The starting design is a nanobody set against a putative Se/S carrier protein-like domain-containing protein from Clostridia. All structures and binding outcomes here are predictions, with no experimental measurements behind them.

Target sequence: MEKYYLITFENSSGAMKTERYLKAQNFRLAVMPTPTYITKSCGISIRVEEEQGEKVKQLLERGETIYKNLYKKEENEMRKIL

Starting nanobody: QVQLVESGGGLVQAGGSLRLSCAVSGRTEALAVIGWFRQAPGKEREFVAGIRVLTDKTYVADSAKGRFTISRDNAKNSVYLQMDSLKPEDTALYYCAASRLPLRRSEMRPENFDYWGQGTQVTVSS

Predicted starting complex, target first:
């Protein structure tokens, strides 16, 4: 029963840049393959733990990073937040 | 820490051009926006142009639109302000500045920038 946030990307370049930036902002994150039931536009996603999700959501809402979507993993579903 | 060092200022005649450079060093991976501000004598520091580090999206103040262009060279960790069609009213001390936050266009104000250079003087004679 894992809850987390998942950032997806249009391409690997955006994923790599975003990962470096978020690490520099002291986020704890993990790079993982994008689940095939979500999208096939990019094979790399960034997982962020639930307690950091609102902070990362606020950064993404500013529209200045290269990402496709933000999802929240609940116990039984993956819900698109952005 | 982040260090910003401006260069390229000087004296130029109206209608002329200058290119300002900002060398960015230190913990640059934490930066989201790098931009230029200017301050004329007796005036408040005002936004001139900015660039998003992650997207390379650019913003130029209305007073400089069509005349100034901001660009970035990732390999050299440098940001440039190309200033064309210069006017005497462009005379000011030009500062490079950087923010850790991905600022929106409306947030491009001095209080939202975390790091500042010492400035380079641009003087445009009539």
């Amino acid at each position: 029963m894992e809850k987390y946030y998942l950032i997806t990307f249009e391409n690997s370049s955006g994923a790599m840049k975003t990962e470096r930036y978020l690490k520099a902002q002291n986020f704890r994150l993990a790079v993982m393959p994008t689940p095939t039931y979500i999208t096939k536009s990019c094979g790399i996603s960034i997982r962020v733990e639930e307690e950091q999700g609102e902070k990362v959501k606020q950064l993404l809402e500013r529209g200045e990073t290269i990402y496709k979507n933000l999802y929240k993993k609940e116990e039984n579903e993956m819900r698109k937040i952005l | 820490q982040v260090q910003l060092v401006e260069s390229g200022g000087g004296l130029v005649q109206a209608g002329g051009s200058l290119r300002l450079s900002c060398a960015v060093s230190g913990r640059t991976e934490a930066l989201a926006v790098i931009g230029w501000f200017r301050q004329a004598p007796g005036k408040e520091r005002e936004f001139v142009a900015g660039i998003r580090v992650l997207t390379d999206k650019t913003y130029v103040a209305d007073s400089a639109k069509g005349r100034f262009t901001i660009s970035r060279d990732n390999a050299k960790n440098s940001v440039y302000l190309q200033m064309d069609s210069l006017k005497p009213e462009d005379t000011a001390l030009y500062y490079c500045a950087a923010s850790r936050l991905p600022l929106r266009r409306s947030e491009m104000r001095p209080e939202n920038f975390d790091y500042w250079g010492q400035g380079t003087q641009v003087t445009v004679s009539s």

Residues are numbered sequentially along each chain, without an antibody numbering scheme. All three binding loops reach the target. In CDR1, Glu29 and Ala32 rest on target Ala24 and Tyr21, and the Ala30 backbone hydrogen-bonds to target Gln25. In CDR2, Leu54 lies against target Lys17 and Tyr21, and Thr55 against the target loop from Glu64 to Ile66. In CDR3, Arg100 hydrogen-bonds to target Tyr21 and Gln25, and Pro102 meets target Leu59 and Arg62. That arginine forms a salt bridge with binder Glu107 but also lies near the like-charged binder Arg104.

Each trial modifies the template, meaning the best design so far, and is compared with it.

## Trial 1: R104S/E107D

Predicted affinity for the R104S/E107D variant drops sharply. No reliable pose emerges. Serine removes a positive charge near target Arg62, but the shorter aspartate may struggle to keep Glu107's salt bridge to it. Either substitution could be responsible, and neither is kept.

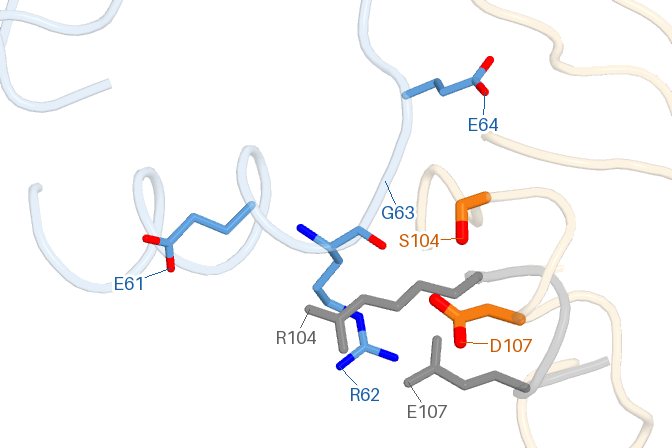
R104S/E107D near target Glu61, Arg62, Gly63 and Glu64, with old side chains gray, new ones orange and target residues blue. Dashes in these pictures mark polar contacts in a single prediction; the discussion ignores those that don't recur across predictions.

## Trial 2: R52S/R100E

The R52S/R100E variant's affinity is estimated to be higher than the template's. Position 52 in CDR2 only grazes target Glu64 before and after, and Glu100 keeps the hydrogen bonds to target Tyr21 and Gln25. Elsewhere, binder Asp56 gains a salt bridge to target Lys17 and binder Arg27 bonds to the target's Ala24 backbone, though some packing is lost. Shedding positive charge may suit a site bearing lysine and arginines. Both substitutions enter the template.

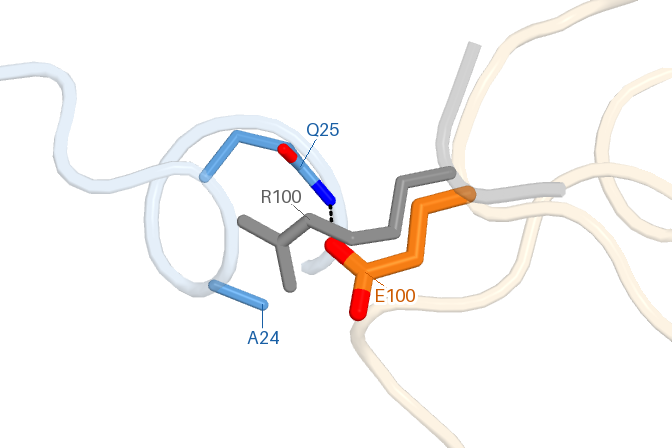
R100E beside target Ala24 and Gln25.

## Trial 3: E29D/Y59R

Per the model, E29D/Y59R enhances recognition of the target. Asp29 still rests on target Arg20 but no longer reaches Ala24. In CDR2, Arg59 replaces the tyrosine's hydrogen bond to target Glu64 with a salt bridge. That charge pairing is a plausible source of the gain, although it is not tested alone. Both are carried forward.

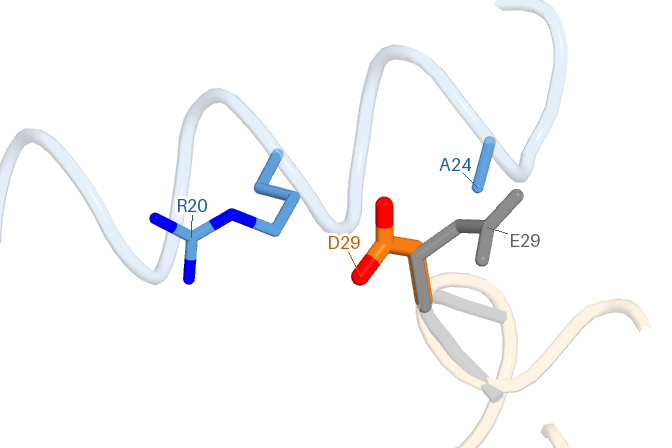
E29D beside target Arg20 and Ala24.

## Trial 4: L31S

With L31S, predicted binding worsens greatly. This CDR1 position only brushes target Tyr21 with either side chain, so its direct contacts explain little. However, binder Glu100 loses its bond to target Gln25, and binder Pro102 leaves target Tyr21. The leucine may support the shape of the loops, and it stays.

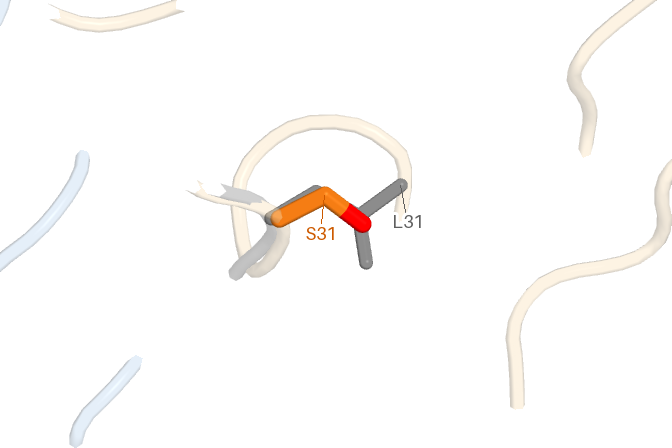
L31S, with no target residue close enough to draw.

## Trial 5: A32W

A32W seems, in the model, to hurt binding badly. Ala32 sits against target Tyr21, whereas the tryptophan variant has no dependable pose. A space that suits a methyl group probably cannot hold an indole ring. The template is unchanged.

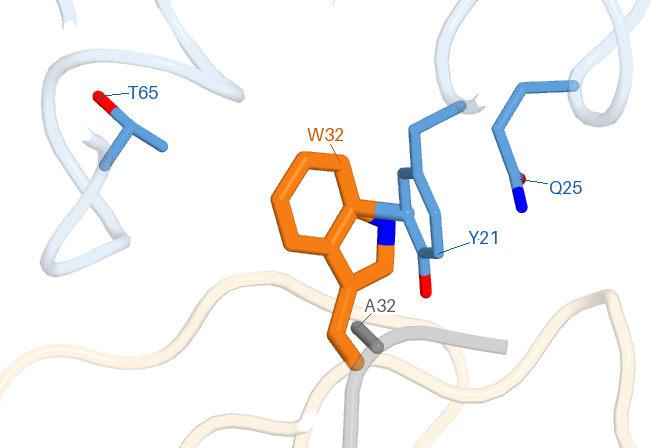
A32W near target Tyr21, Gln25 and Thr65.

## Trial 6: L54K/L101E

Predicted affinity for the L54K/L101E variant falls steeply. Leu54 had rested on target Tyr21 and CDR3's Leu101 on target Arg62, and the variant cannot be placed with confidence. Charged groups are costly to bury, which could matter at either position. Both leucines are retained.

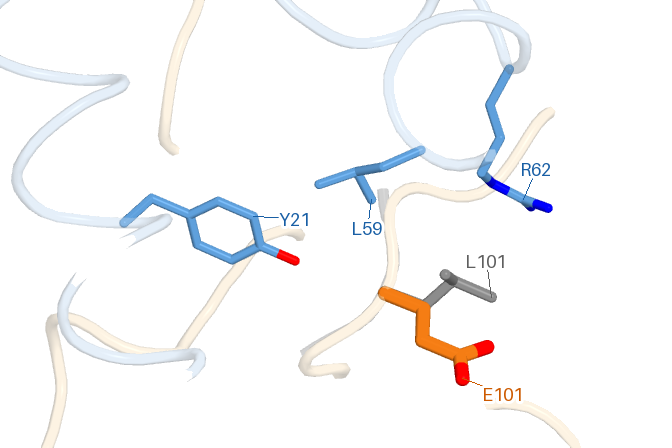
L101E, laid onto the template's pose, near target Tyr21, Leu59 and Arg62.

## Trial 7: L101H/L103I

The L101H/L103I variant's affinity is estimated to be far below the template's. His101 still lies against target Arg62, and Ile103, like the leucine, only skims that region. Yet binder Pro102 and Arg104 lose their hydrogen bonds to target Arg62, and binder Glu107 loses its salt bridge. The pair appears to unsettle CDR3's hold on this residue and is dropped.

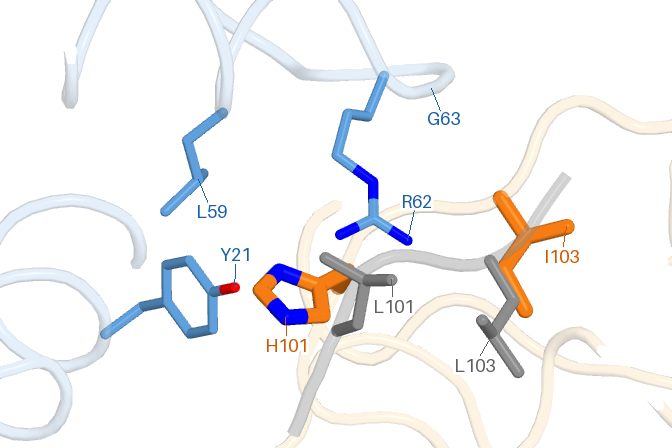
L101H/L103I near target Tyr21, Leu59, Arg62 and Gly63.

## Trial 8: E100N/L101H

Per the model, E100N/L101H severely impairs recognition. Asn100 keeps the backbone bond to target Tyr21 but, perhaps because it is shorter, misses Gln25. His101 leaves target Arg62 and only grazes Tyr21. Binder Arg104 no longer sits near target Arg62's like charge, but any relief appears insufficient. The template stands.

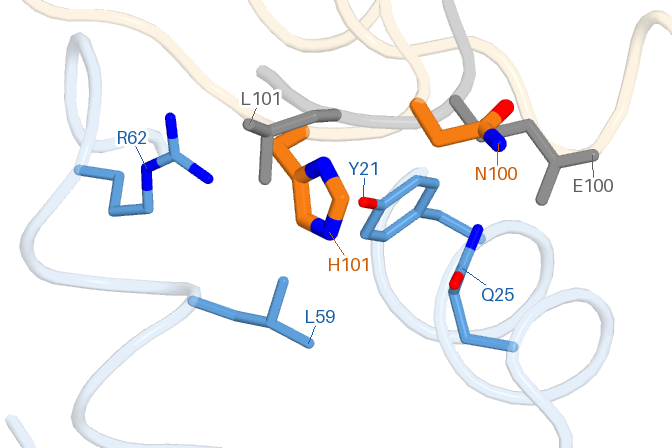
E100N/L101H near target Tyr21, Gln25, Leu59 and Arg62.

## Trial 9: V53G

With V53G, computed binding worsens. Valine and glycine both make only glancing contact with target Lys17 from CDR2. Farther away, binder Pro102 trades packing on target Tyr21, Glu64 and Thr65 for Arg62. Glycine may loosen the loop and let the interface shift, so the effect is probably indirect. Val53 stays.

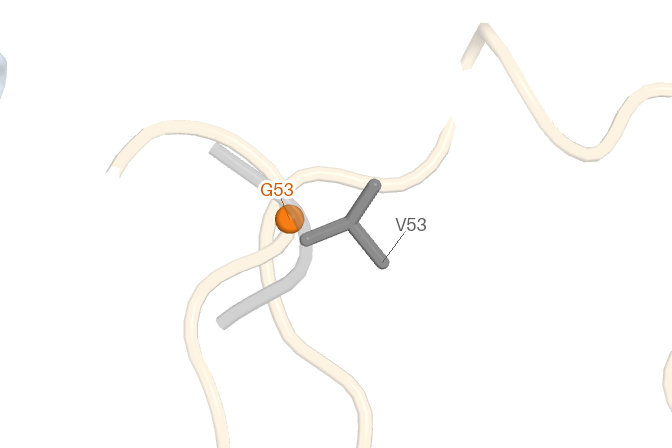
V53G, with no target residue near enough to show.

## Trial 10: V53T/L54F

V53T/L54F seems to help predicted binding. Threonine has roughly valine's shape but adds a hydroxyl, and it hydrogen-bonds to target Lys17. Phe54 extends leucine's contact with target Tyr21 to Lys17 and Thr65, as a broad aromatic ring can. Binder Asp29 gains a salt bridge to target Arg20, while binder Asp56 loses its bridge to target Lys17. Either substitution could contribute, and both join the template.

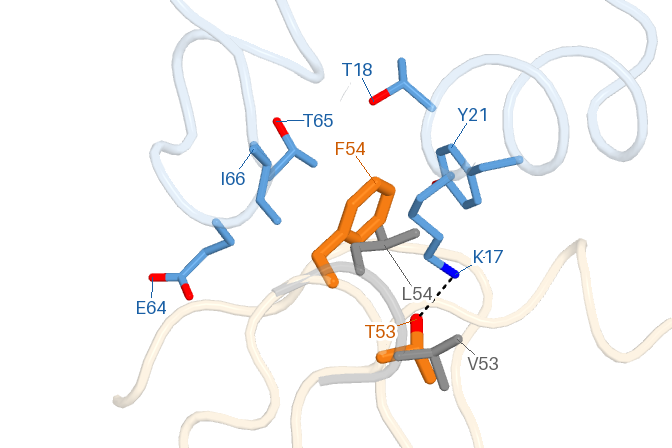
V53T/L54F among target Lys17, Thr18, Tyr21, Glu64, Thr65 and Ile66.

## Trial 11: F54G/E100D

Predicted affinity for the F54G/E100D variant plunges. Glycine removes the ring that covered target Lys17, Tyr21 and Thr65, and aspartate shortens the side chain that reached target Gln25. With no trustworthy pose, these effects cannot be separated. Neither substitution is adopted.

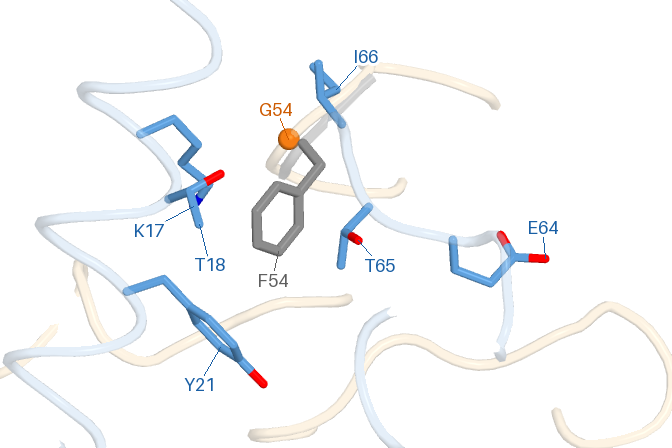
F54G, laid onto the template's pose, near target Lys17, Tyr21 and Thr65.

## Trial 12: S52N

The S52N variant's affinity is estimated to exceed the template's. Serine hardly reached target Glu64, whereas asparagine hydrogen-bonds to both its backbone and its side chain. The amide appears to have suitable length and geometry for this loop. Binder Leu31 also gains a backbone bond to target Lys17, while binder Glu100 loses its backbone bond to target Gln25. Asn52 is carried forward.

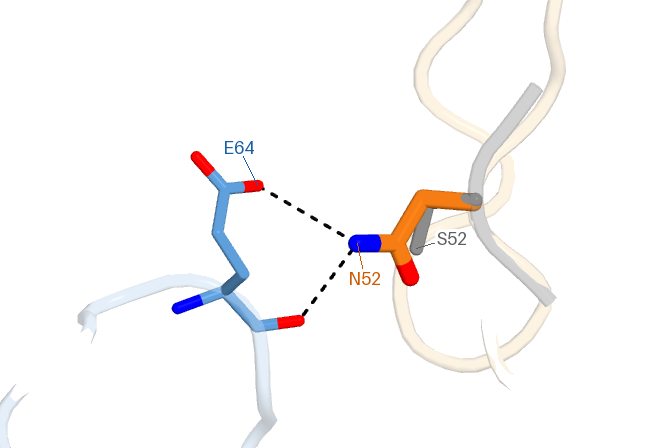
S52N beside target Glu64.

## Trial 13: D29E/T53V

Per the model, D29E/T53V impairs recognition. Both substitutions restore starting residues. Glu29 still touches target Arg20 but lacks the salt bridge, and Val53 cannot hydrogen-bond to target Lys17. Binder Leu31 loses its bond to that lysine too. Polar contacts with this basic helix seem to matter, though the pair's shares are unknown. The template is kept.

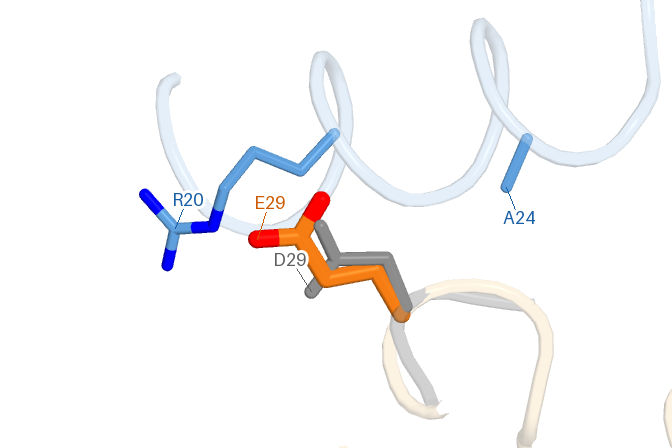
D29E beside target Arg20 and Ala24.

## Trial 14: F54L/L103G

With F54L/L103G, modelled binding worsens dramatically. No convincing pose is found. Leucine offers less surface than Phe54 to target Lys17, Tyr21 and Thr65, but earlier templates docked with it. Glycine at 103 may therefore contribute by making CDR3 more flexible, even though Leu103 scarcely touched the target. Both are discarded.

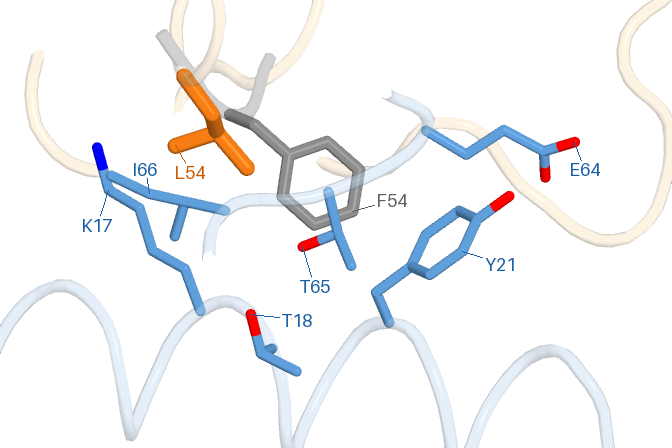
F54L near target Lys17, Tyr21 and Thr65.

## Trial 15: D29G

D29G seems to hurt binding in the prediction. Glycine gives up the packing and salt bridge with target Arg20. Binder Leu31 and Thr53 also lose their bonds to target Lys17, which engages the binder's Phe54 backbone and Asp56 instead. This single substitution suggests that Asp29 helps hold the binder against the helix, and the aspartate stays.

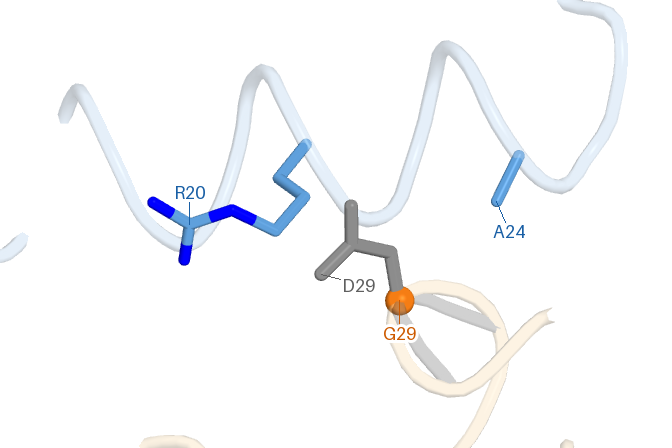
D29G beside target Arg20 and Ala24.

## Trial 16: L101H

Predicted affinity for the L101H variant drops sharply. Tested without a partner, histidine yields no reliable pose, so it may well account for much of the loss in trials 7 and 8. Leucine's nonpolar branch probably fits against target Arg62 better than a flat, polar ring does. Leu101 remains.

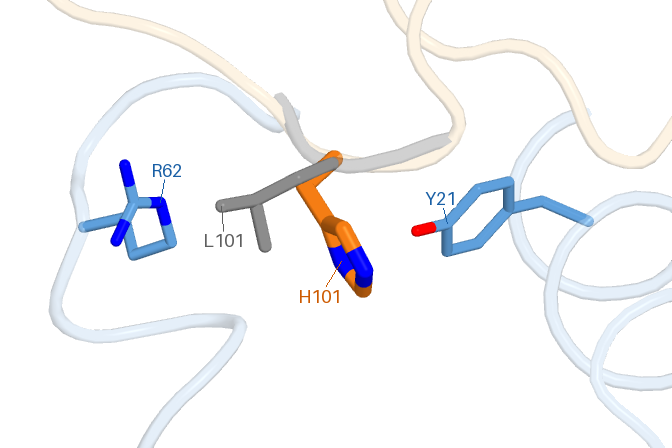
L101H, laid onto the template's pose, near target Tyr21 and Arg62.

## Trial 17: E100P/R104A

The E100P/R104A variant's affinity is estimated to be lower than the template's. Pro100 makes backbone bonds to target Tyr21 and Gln25 but has no side-chain bond. Ala104 removes the like charge near target Arg62, along with Arg104's packing on it and hydrogen bond to its backbone. Binder Leu101 also leaves that arginine, and binder Asn52 loses a bond to target Glu64. An apparently repulsive residue can thus be making useful contacts, though its effect is not isolated here. The template holds.

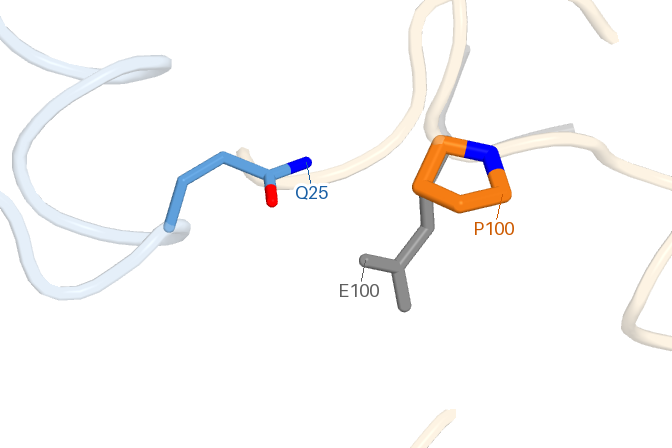
E100P beside target Gln25.

## Trial 18: F54G

Per the model, F54G greatly impairs recognition. Without the ring against target Lys17, Tyr21 and Thr65, the binder has no dependable pose. This substitution alone could explain trial 11, and it suggests that a bulky side chain here anchors the interface. Phe54 is retained.

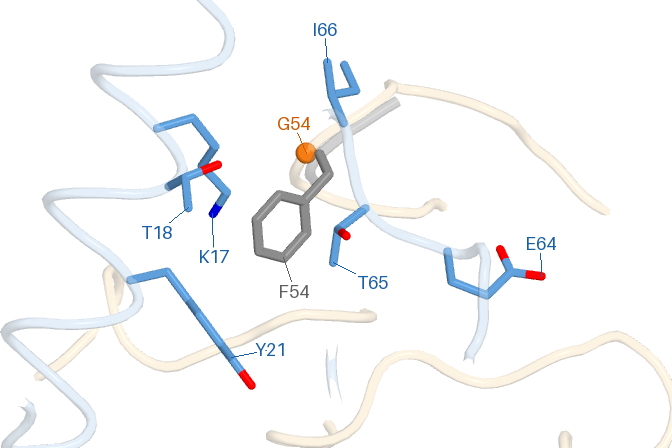
F54G, laid onto the template's pose, near target Lys17, Thr18, Tyr21, Glu64, Thr65 and Ile66.

## Trial 19: N52V/L101R

With N52V/L101R, predicted binding worsens greatly. The variant cannot be placed reliably. Valine lacks the amide that bonded to target Glu64, and arginine would bring a positive charge up against target Arg62. Either could be damaging, and neither is kept.

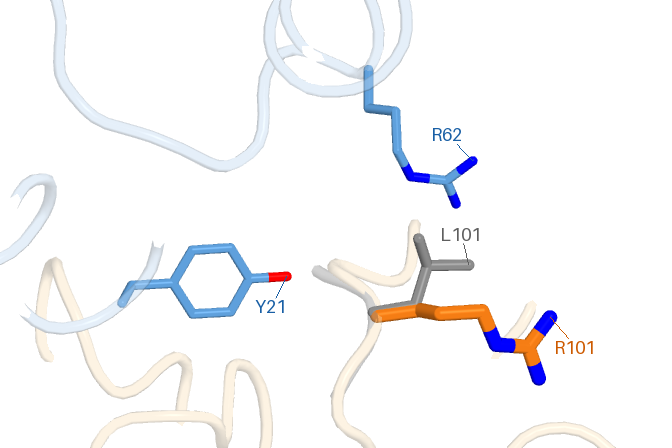
L101R, laid onto the template's pose, near target Tyr21 and Arg62.

## The resulting design

The best design is the template from trial 12, carrying E29D/R52N/V53T/L54F/Y59R/R100E relative to the start. It is predicted to bind far better than the starting nanobody, and its interface is modelled with confidence.

Final nanobody: QVQLVESGGGLVQAGGSLRLSCAVSGRTDALAVIGWFRQAPGKEREFVAGINTFTDKTRVADSAKGRFTISRDNAKNSVYLQMDSLKPEDTALYYCAASELPLRRSEMRPENFDYWGQGTQVTVSS

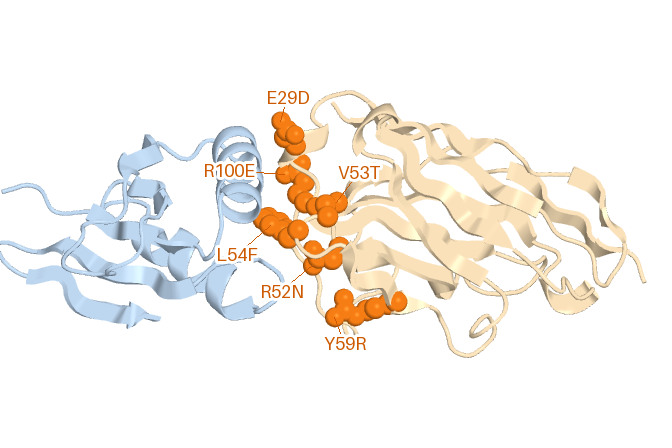
The final complex, with the target pale blue, the binder pale orange and side chains that differ from the start as orange spheres.

## What this target wants

Around target Tyr21, the predictions favor a large hydrophobic side chain at binder position 54, with phenylalanine the preferred one tried, and a small residue at 32. Along the same helix, they favor binder Asp29 paired with target Arg20, binder Thr53 bonded to target Lys17, and a side chain at 100 that reaches target Gln25, as glutamate does.

At target Glu64, they favor the binder's Asn52 amide and Arg59 charge. Around target Arg62, they favor keeping CDR3's arrangement: nonpolar Leu101, Pro102 and Arg104 with their hydrogen bonds, and Glu107 with its salt bridge. Support for Arg59, Glu100, Arg104 and Glu107 comes only from paired substitutions, and Pro102 is never varied.

The predictions argue against glycine at binder positions 29, 53 and 54, tryptophan at 32, and histidine at 101, where charged residues also fare poorly in the pairs tried. They also caution against trimming residues such as binder Leu31 and Val53 just because they hardly touch the target, since these may position the loops that do.